The target is putative fimbrial protein Z, a Vibrio transcriptional regulator of the LuxR/UhpA family.

Target sequence: MKKHLNILIADTQPVFREGLDLIIRQRMNVDGIFHADKQTEVFNTLKEKSIDIIIMDIFLLDCNAIQITRTIINRGFDGVIIFLTAQEISNYSALVAKEGARGCLSKREDSRVIVDALITASKGYSVFKKDVTNDRPLLSIREKMVFDYLVKGHCNQEIASLLSLSEKTISTYKCRILRKFNVKSIVEILNITQVEDYCS

Starting binder sequence: SSEALEILEELYEDFERFAKKYKESGNKDEEIYQVLQDLFSMGMQLYMEYGDDDEEIKELFERLERLARKVFYN

In silico complex, binder last:
């Protein structure tokens, strides 16, 4: 049955919430749009209103919103949680999906893309951005730089010096890259890439 | 685990150093900002994996989060 939606926007920036509110009302069938900038307001709204979609930034004034997503779902929320953030979504998409969110989008997206994702999510679909090539995970800009140094044969110590980071931080970058590719070594990534190049 | 805590400690130290450089740039250096975003998300991942069971990781991540808010949300 088609119904008008109730939407909660949880974000610290009033001008952003007001702008998003206006765009949603222009393009979606909504009964109400509610605002929050801290977790107490989120939970009070969920107690008092039947919310269909929560749009959530990574930071609220009093918490990080990833932390409370698990609690929202465990308390019986049966709607959809979509993260909308100014942060690099490549760093967060897998993490928020594991916690039960149905999407993670950039605030830099065109408003039409954001609204289309909300409509799609309201129909029960996940709306996570896929890798451009379909055969590569989404790496951050800096992860791509670290990866490039690794394939050129630089050791962690050299990369740490070049980027002014600790060797443990470079090792952490390497581990994230390997985890995103679901492999155990950089060599395995190169072998997969070479196979795909020949399989055209 | 003690390995995760050691990693988070080094992430925190790198974050502090880069946050200082970012402030010195007038909060404008995009390359430094990208590093700060990566470091914080790495800390968040450790927190979500271990923070419920490791109070030291939880407390250190909470310190990192307070610092990151000053950088990301002025």
């Amino acid at each position: 049955m088609k119904k008008h939606l109730n939407i909660l926007i949880a974000d610290t920036q009033p001008v952003f919430r007001e702008g998003l509110d206006l765009i949603i009302r222009q393009r979606m069938n909504v009964d109400g749009i509610f605002h929050a900038d801290k977790q107490t307001e989120v939970f009070n709204t969920l107690k008092e209103k039947s919310i269909d979609i929560i749009i959530m930034d990574i930071f609220l004034l009093d918490c990080n919103a990833i932390q409370i997503t698990r609690t929202i779902i465990n308390r019986g929320f049966d709607g959809v949680i979509i993260f909308l953030t100014a942060q690099e979504i490549s760093n967060y998409s897998a993490l928020v999906a594991k916690e039960g969110a149905r999407g993670c989008l950039s605030k830099r997206e065109d408003s039409r893309v954001i609204v289309d994702a909300l409509i799609t999510a309201s129909k029960g679909y996940s709306v996570f951005k896929k890798d451009v090539t379909n055969d590569r995970p989404l790496l951050s800009i800096r992860e791509k730089m670290v990866f490039d140094y690794l394939v050129k044969g630089h050791c962690n110590q050299e990369i740490a010096s070049l980027l002014s980071l600790s060797e443990k931080t470079i090792s952490t970058y390497k581990c994230r890259i390997l985890r995103k590719f679901n492999v155990k070594s950089i060599v395995e990534i190169l072998n997969i890439t070479q196979v795909e190049d020949y399989c055209s | 685990s003690s390995e995760a805590l050691e990693i988070l400690e080094e992430l925190y130290e790198d974050f502090e150093r880069f946050a200082k450089k970012y402030k010195e740039s007038g909060n404008k250096d995009e390359e430094i900002y990208q590093v700060l975003q990566d470091l914080f998300s790495m800390g968040m991942q450790l927190y979500m994996e271990y923070g419920d069971d490791d109070e030291e990781i939880k407390e250190l991540f909470e310190r990192l989060e307070r610092l990151a808010r000053k950088v990301f949300y002025n």

All structures and binding effects described here are predicted by computation, and none has been measured.

## Variant 1: Arg69Met

Arg69, in the binder's third helix, rests against target Phe59 and hydrogen-bonds to the backbone of target Leu60 and Cys63. Were the binder to take on Arg69Met, the predicted result would be a loss of binding. The variant cannot be placed reliably on the target. Methionine cannot donate hydrogen bonds to this loop, which may account for the loss. The starting sequence remains the working design.

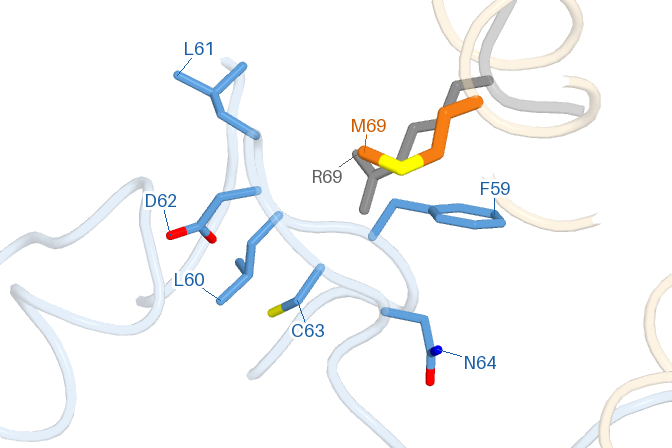
Arg69Met beside target Phe59, Leu60 and Cys63, with the old side chain gray, the new one orange and target residues blue. Dashes in these pictures mark polar contacts in a single prediction; the text follows the consensus of the predictions, so the two can differ.

## Variant 2: Gln37Leu

Gln37, in the binder's second helix, lies against target Gln87. After Gln37Leu, the computed affinity for the target is lower. No trustworthy binding position emerges, but a greasy side chain plausibly suits this polar loop less well than an amide does. The mutation is dropped.

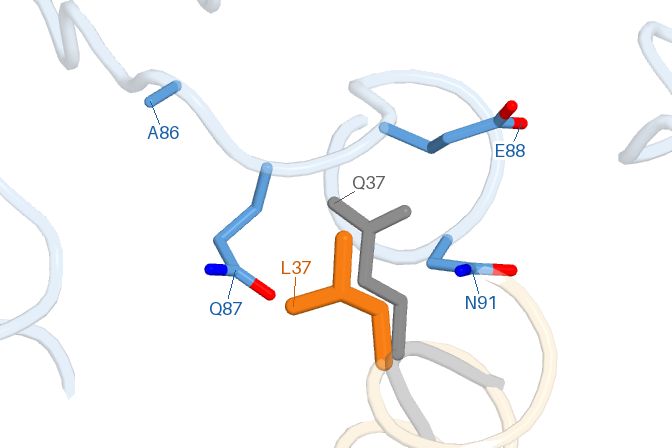
Gln37Leu, laid onto the earlier design's pose, with target Ala86, Gln87, Glu88 and Asn91.

## Variant 3: Gln37Glu/Glu65Phe

Gln37 touches target Gln87, while Glu65, in the third helix, hydrogen-bonds to the backbone of target Asn64. In the Gln37Glu/Glu65Phe variant, the modelled association is weaker than in the working design. Its placement is uncertain. Glu37 would bring a negative charge near target Glu88, and Phe65 cannot keep the hydrogen bond. Either could be responsible, and neither is kept.

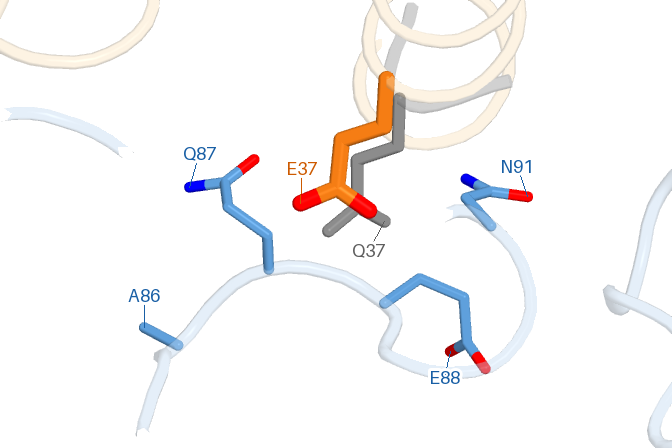
Gln37Glu with target Gln87, Glu88 and Asn91.

## Variant 4: Phe61Tyr/Arg69Tyr

In the binder's third helix, Phe61 only grazes target Asn64, whereas Arg69 engages target Phe59 and the neighboring backbone. What Phe61Tyr/Arg69Tyr produces is essentially unaltered predicted binding.

Tyr61 hydrogen-bonds to Asn64, and Tyr69 stays against Phe59 but gives up the backbone bonds. Binder Met44 gains contact with target Tyr92, while binder Tyr47 and Asp52 lose interactions with target Gln67 and Arg70. Gains and losses may cancel, so arginine appears replaceable, at least in this combination. The working design is unchanged.

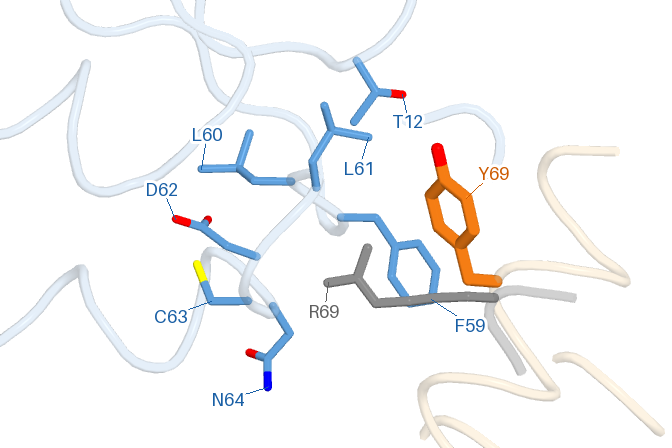
Arg69Tyr with the target loop from Phe59 to Asn64.

## Variant 5: Asp14Leu

Asp14, in the binder's first helix, touches target Leu165 and hydrogen-bonds to target Thr169 and to both the side chain and backbone of target Ser166. Were the binder to take on Asp14Leu, a large loss of binding would be expected.

The model finds no dependable arrangement for the pair. A carboxylate is well suited to accepting hydrogen bonds from hydroxyls and backbone amides at the start of a target helix. Leucine is similar in size but accepts none, which probably explains the loss. Asp14 stays.

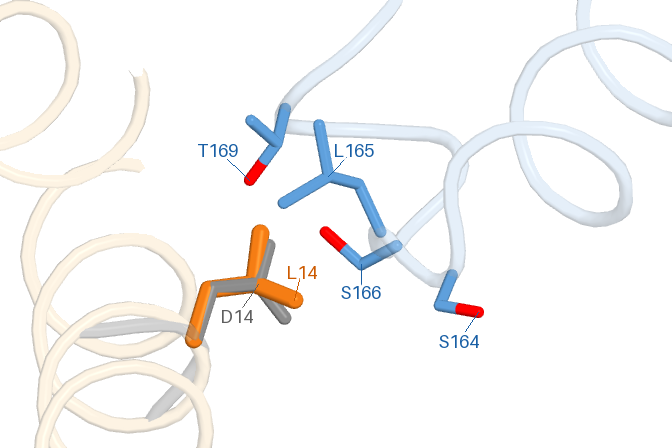
Asp14Leu, laid onto the earlier design's pose, with target Leu165, Ser166 and Thr169.

## Variant 6: Phe72Tyr

Phe72, late in the binder's third helix, sits against target Phe59 and Gln87. After Phe72Tyr, the predicted affinity is about the same. Tyr72 keeps these contacts, and binder Glu65 also reaches Phe59. The ring seems to do the work, since the added hydroxyl finds no hydrogen-bonding partner on the target. The mutation is not adopted.

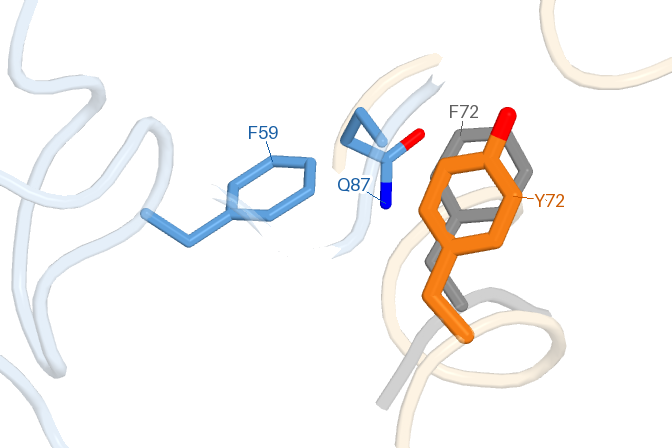
Phe72Tyr with target Phe59 and Gln87.

## Variant 7: Gln45Glu

Gln45, in the binder's second helix, makes only glancing contact with target Leu95, Arg176 and Arg179. In the Gln45Glu variant, the modelled association is much stronger than in the working design.

Glu45 settles against Leu95 and forms salt bridges with Arg176 and Arg179. Elsewhere, binder Ser41 gains a hydrogen bond to target Asn91, and binder Glu49 pairs with target Lys98. Because glutamine and glutamate have nearly the same shape, the gain most likely comes from placing a negative charge beside the arginines. This variant becomes the working design.

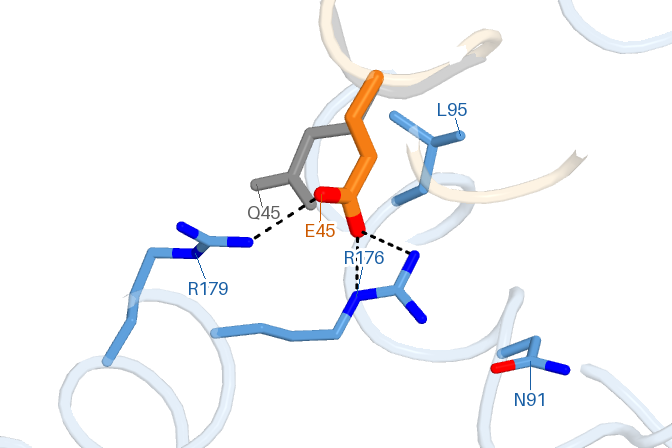
Gln45Glu with target Leu95, Arg176 and Arg179.

## Variant 8: Glu10Ala/Gln34Tyr

Glu10, in the binder's first helix, hydrogen-bonds to target Ser166 and touches target Lys168. Gln34, in the second helix, lies against target Ile141 and Arg142. What Glu10Ala/Gln34Tyr produces is much tighter predicted binding.

Ala10 retains only the Lys168 contact, while Tyr34 keeps Ile141 and Arg142 and extends to target Glu88. A broad ring with a polar tip plausibly suits this mixed surface, although the share of each mutation cannot be separated. Both join Glu45 in the working design.

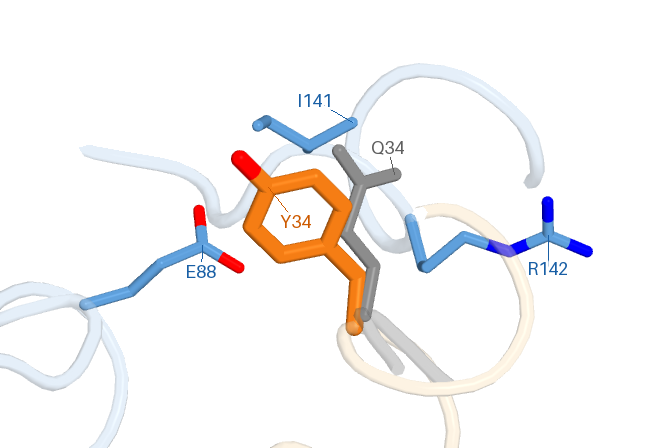
Gln34Tyr with target Glu88, Ile141 and Arg142.

## Variant 9: Phe18Met/Phe40Leu

Phe18, in the binder's first helix, covers target Ser164 and Leu165, and Phe40, in the second, meets target Phe59. Were the binder to take on Phe18Met/Phe40Leu, the predicted result would be little or no change in binding.

Met18 only brushes its partners, while Leu40 still meets Phe59. Binder Val35 reaches target Leu165, and binder Met44 reaches target Phe59 and Tyr92, but binder Glu45 and Tyr47 lose contact with target Leu95 and Gln67, respectively. Neighboring nonpolar residues may compensate for the missing rings. Neither mutation is carried forward.

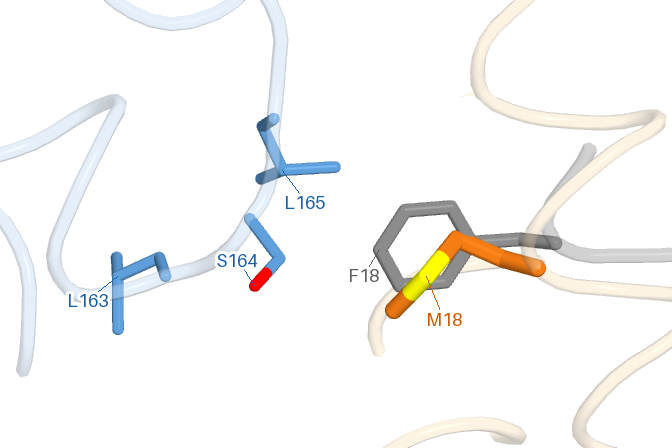
Phe18Met with target Leu163, Ser164 and Leu165.

## Variant 10: Tyr34Trp/Ser41Asp

Tyr34 spans target Glu88, Ile141 and Arg142. Ser41, midway along the same binder helix, hydrogen-bonds to target Asn91 and Arg176 and touches target Tyr92. After Tyr34Trp/Ser41Asp, the computed affinity is far lower.

Trp34 trades the tyrosine's partners for target Ala86. Asp41 keeps a bond to Asn91 and forms a salt bridge with Arg176, but binder Gln37 and Asp38 lose hydrogen bonds to the target's Glu88 backbone and Asn91, respectively. Extra bulk or extra charge may disturb this polar network by more than the salt bridge repays. Both mutations are discarded.

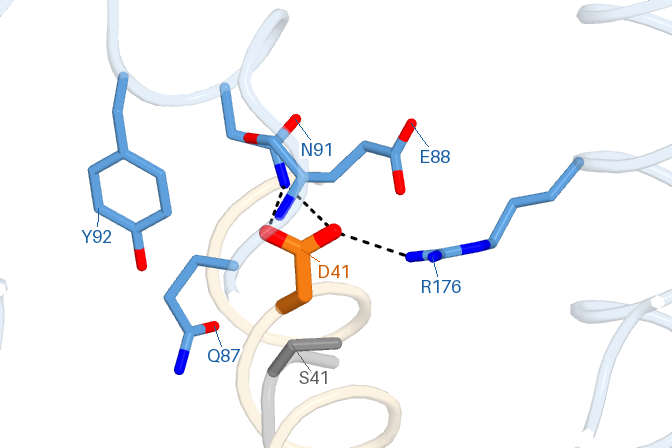
Ser41Asp with target Gln87, Asn91, Tyr92 and Arg176.

## Variant 11: Tyr34Leu/Glu65Ile

Binder Tyr34 contacts target Glu88, Ile141 and Arg142, while Glu65 touches target Phe59 and bonds to the backbone of target Asn64. In the Tyr34Leu/Glu65Ile variant, the modelled association is far weaker than in the working design.

The binder shifts position. Leu34 scarcely reaches Ile141 and Arg142, Ile65 lands on target Glu18 and Leu22, and binder Phe40 moves to target Gly19, Leu22 and Ile23. Losing the ring, the hydrogen bond or both may leave the original site too poorly held. The working design stands.

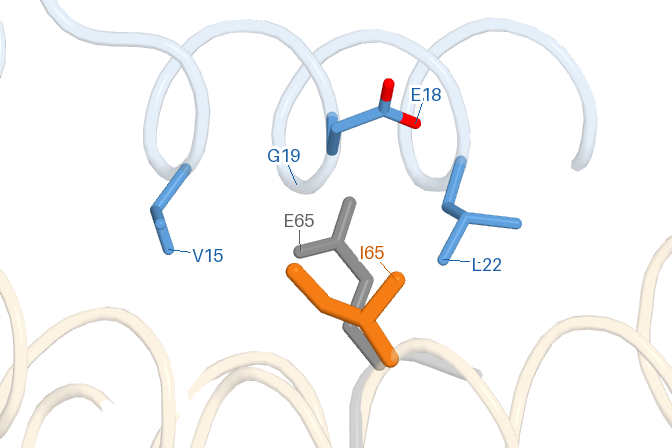
Glu65Ile, with the old binder laid onto the new pose, beside target Val15, Glu18, Gly19 and Leu22.

## Variant 12: Met44Trp/Glu45Met

In the binder's second helix, Met44 nestles against target Asn64, Ile66 and Leu95, and Glu45 pairs with target Arg176 and Arg179. What Met44Trp/Glu45Met produces is much weaker predicted binding.

Trp44 keeps the methionine's contacts and adds target Gln67. Met45 touches Leu95 but cannot form salt bridges, and binder Glu6 also loses its pairing with target Lys168. Given the effect of Gln45Glu, removing that charge is the likeliest cause, though the tryptophan's bulk may contribute. Neither mutation is retained.

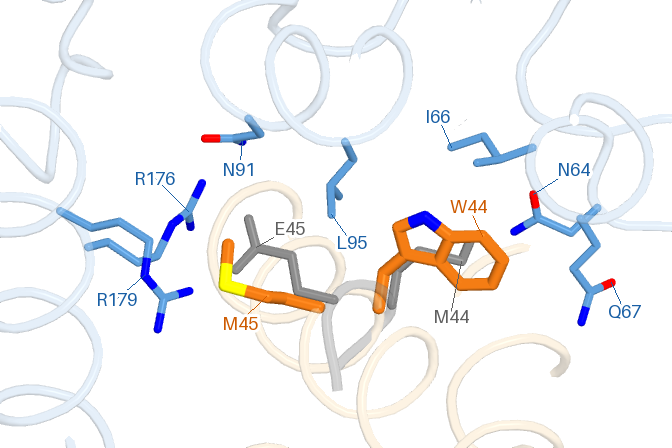
Met44Trp/Glu45Met with target Asn64, Ile66, Gln67, Leu95, Arg176 and Arg179.

## Variant 13: Asp38Gly/Arg69Asn

Asp38, in the binder's second helix, hydrogen-bonds to target Asn91, Ser140 and Tyr173, but lies near the like charge of target Glu88. Arg69 holds the target loop around Phe59. Were the binder to take on Asp38Gly/Arg69Asn, a large loss of binding would be predicted.

No reliable complex is obtained. Glycine would relieve the repulsion, but it removes the side-chain hydrogen bonds and tends to loosen helices, while asparagine may be too short to reach the loop. The cause cannot be assigned to either alone, and both are dropped.

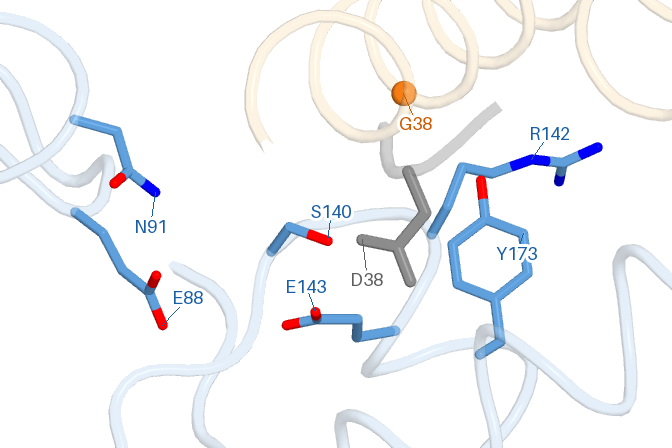
Asp38Gly with target Glu88, Asn91, Ser140 and Tyr173.

## Variant 14: Gln37Met/Ser41Asn

In the working design, Gln37 touches target Gln87 and bonds to the backbone of target Glu88, and Ser41 bonds to target Asn91 and Arg176. After Gln37Met/Ser41Asn, the expected affinity is far lower. The binder's position is too uncertain to give contacts. Methionine lacks the amide for the backbone bond, and asparagine may crowd a space that fits serine. The pair is not adopted.

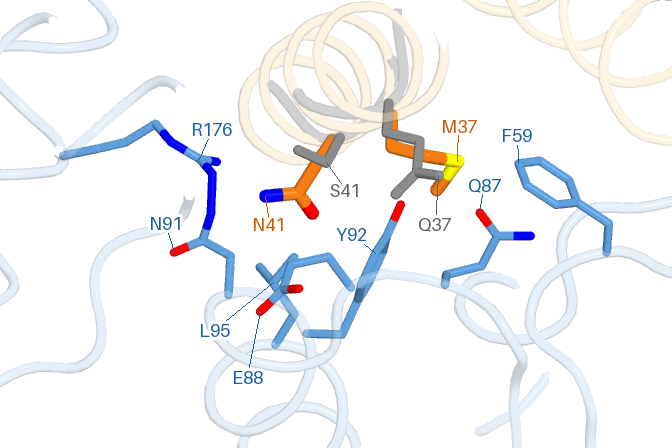
Gln37Met/Ser41Asn with target Gln87, Glu88, Asn91, Tyr92 and Arg176.

## Variant 15: Tyr34Asp/Ser41Asp

Binder Tyr34 lies across target Glu88, Ile141 and Arg142, and Ser41 sits among target Asn91, Tyr92 and Arg176. In the Tyr34Asp/Ser41Asp variant, the modelled association is far weaker than in the working design.

The binder again shifts. Asp34 only skims Ile141, and Asp41 instead forms salt bridges with target Arg27 and Arg112, close to the like charge of target Asp110. Adding acids around binder Asp38, which already neighbors target Glu88, may make the original site repulsive. Neither mutation is kept.

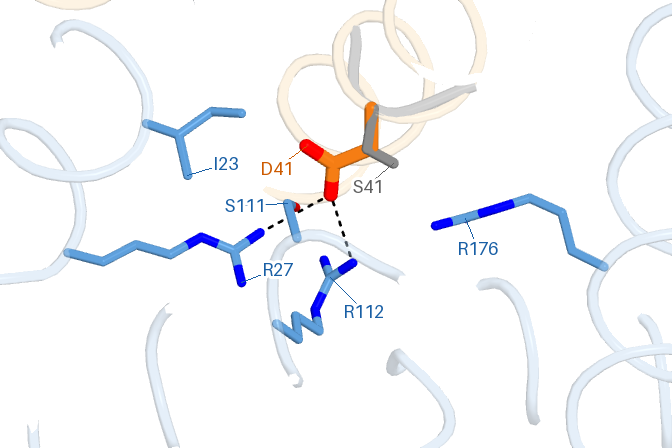
Ser41Asp, with the old binder laid onto the new pose, beside target Arg27, Ser111 and Arg112.

## What the target wants from a binder

The best design is variant 8, carrying Glu10Ala/Gln34Tyr/Gln45Glu. It is predicted to bind much more tightly than the starting sequence, and its interface is modelled with confidence.

Final binder sequence: SSEALEILEALYEDFERFAKKYKESGNKDEEIYYVLQDLFSMGMELYMEYGDDDEEIKELFERLERLARKVFYN

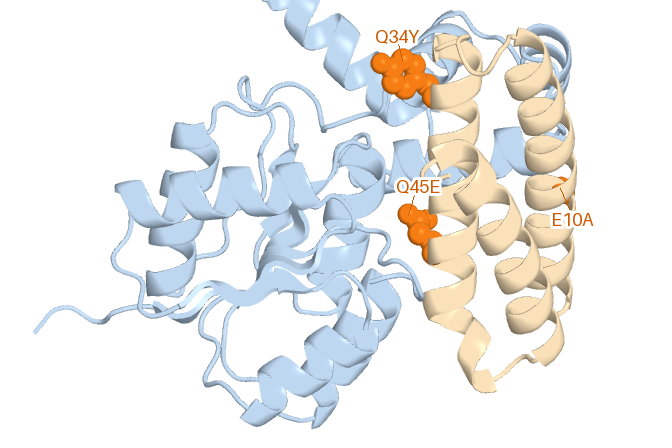
The final complex, with the target pale blue, the binder pale orange and the side chains that differ from the start as orange spheres.

The predictions favor acids at specific binder positions. The clearest evidence, from single mutations, supports Glu45 facing target Arg176 and Arg179, and Asp14 bonding to target Ser166 and Thr169.

The second helix carries most of the interface. Here the predictions favor tyrosine at 34 (introduced together with Ala10), an amide at 37, a hydrogen-bonding acid at 38 and a small hydroxyl at 41, although much of this evidence comes from paired mutations. Binder Met42, Met44 and Met48 supply nonpolar contact with target residues such as Tyr173, Ile66 and Leu95.

Around target Phe59, the predictions support keeping binder Glu65 and Arg69, which also bond to the loop's backbone, and an aromatic ring at 72. Tyrosine at 69 is tolerated alongside Tyr61, as are Met18 and Leu40 together.

The predictions argue against replacing the polar side chains at binder positions 14, 37, 45 and 65 with nonpolar ones, enlarging Ser41, or adding acids near target Glu88. A new salt bridge appears to help only when the surrounding contacts survive it.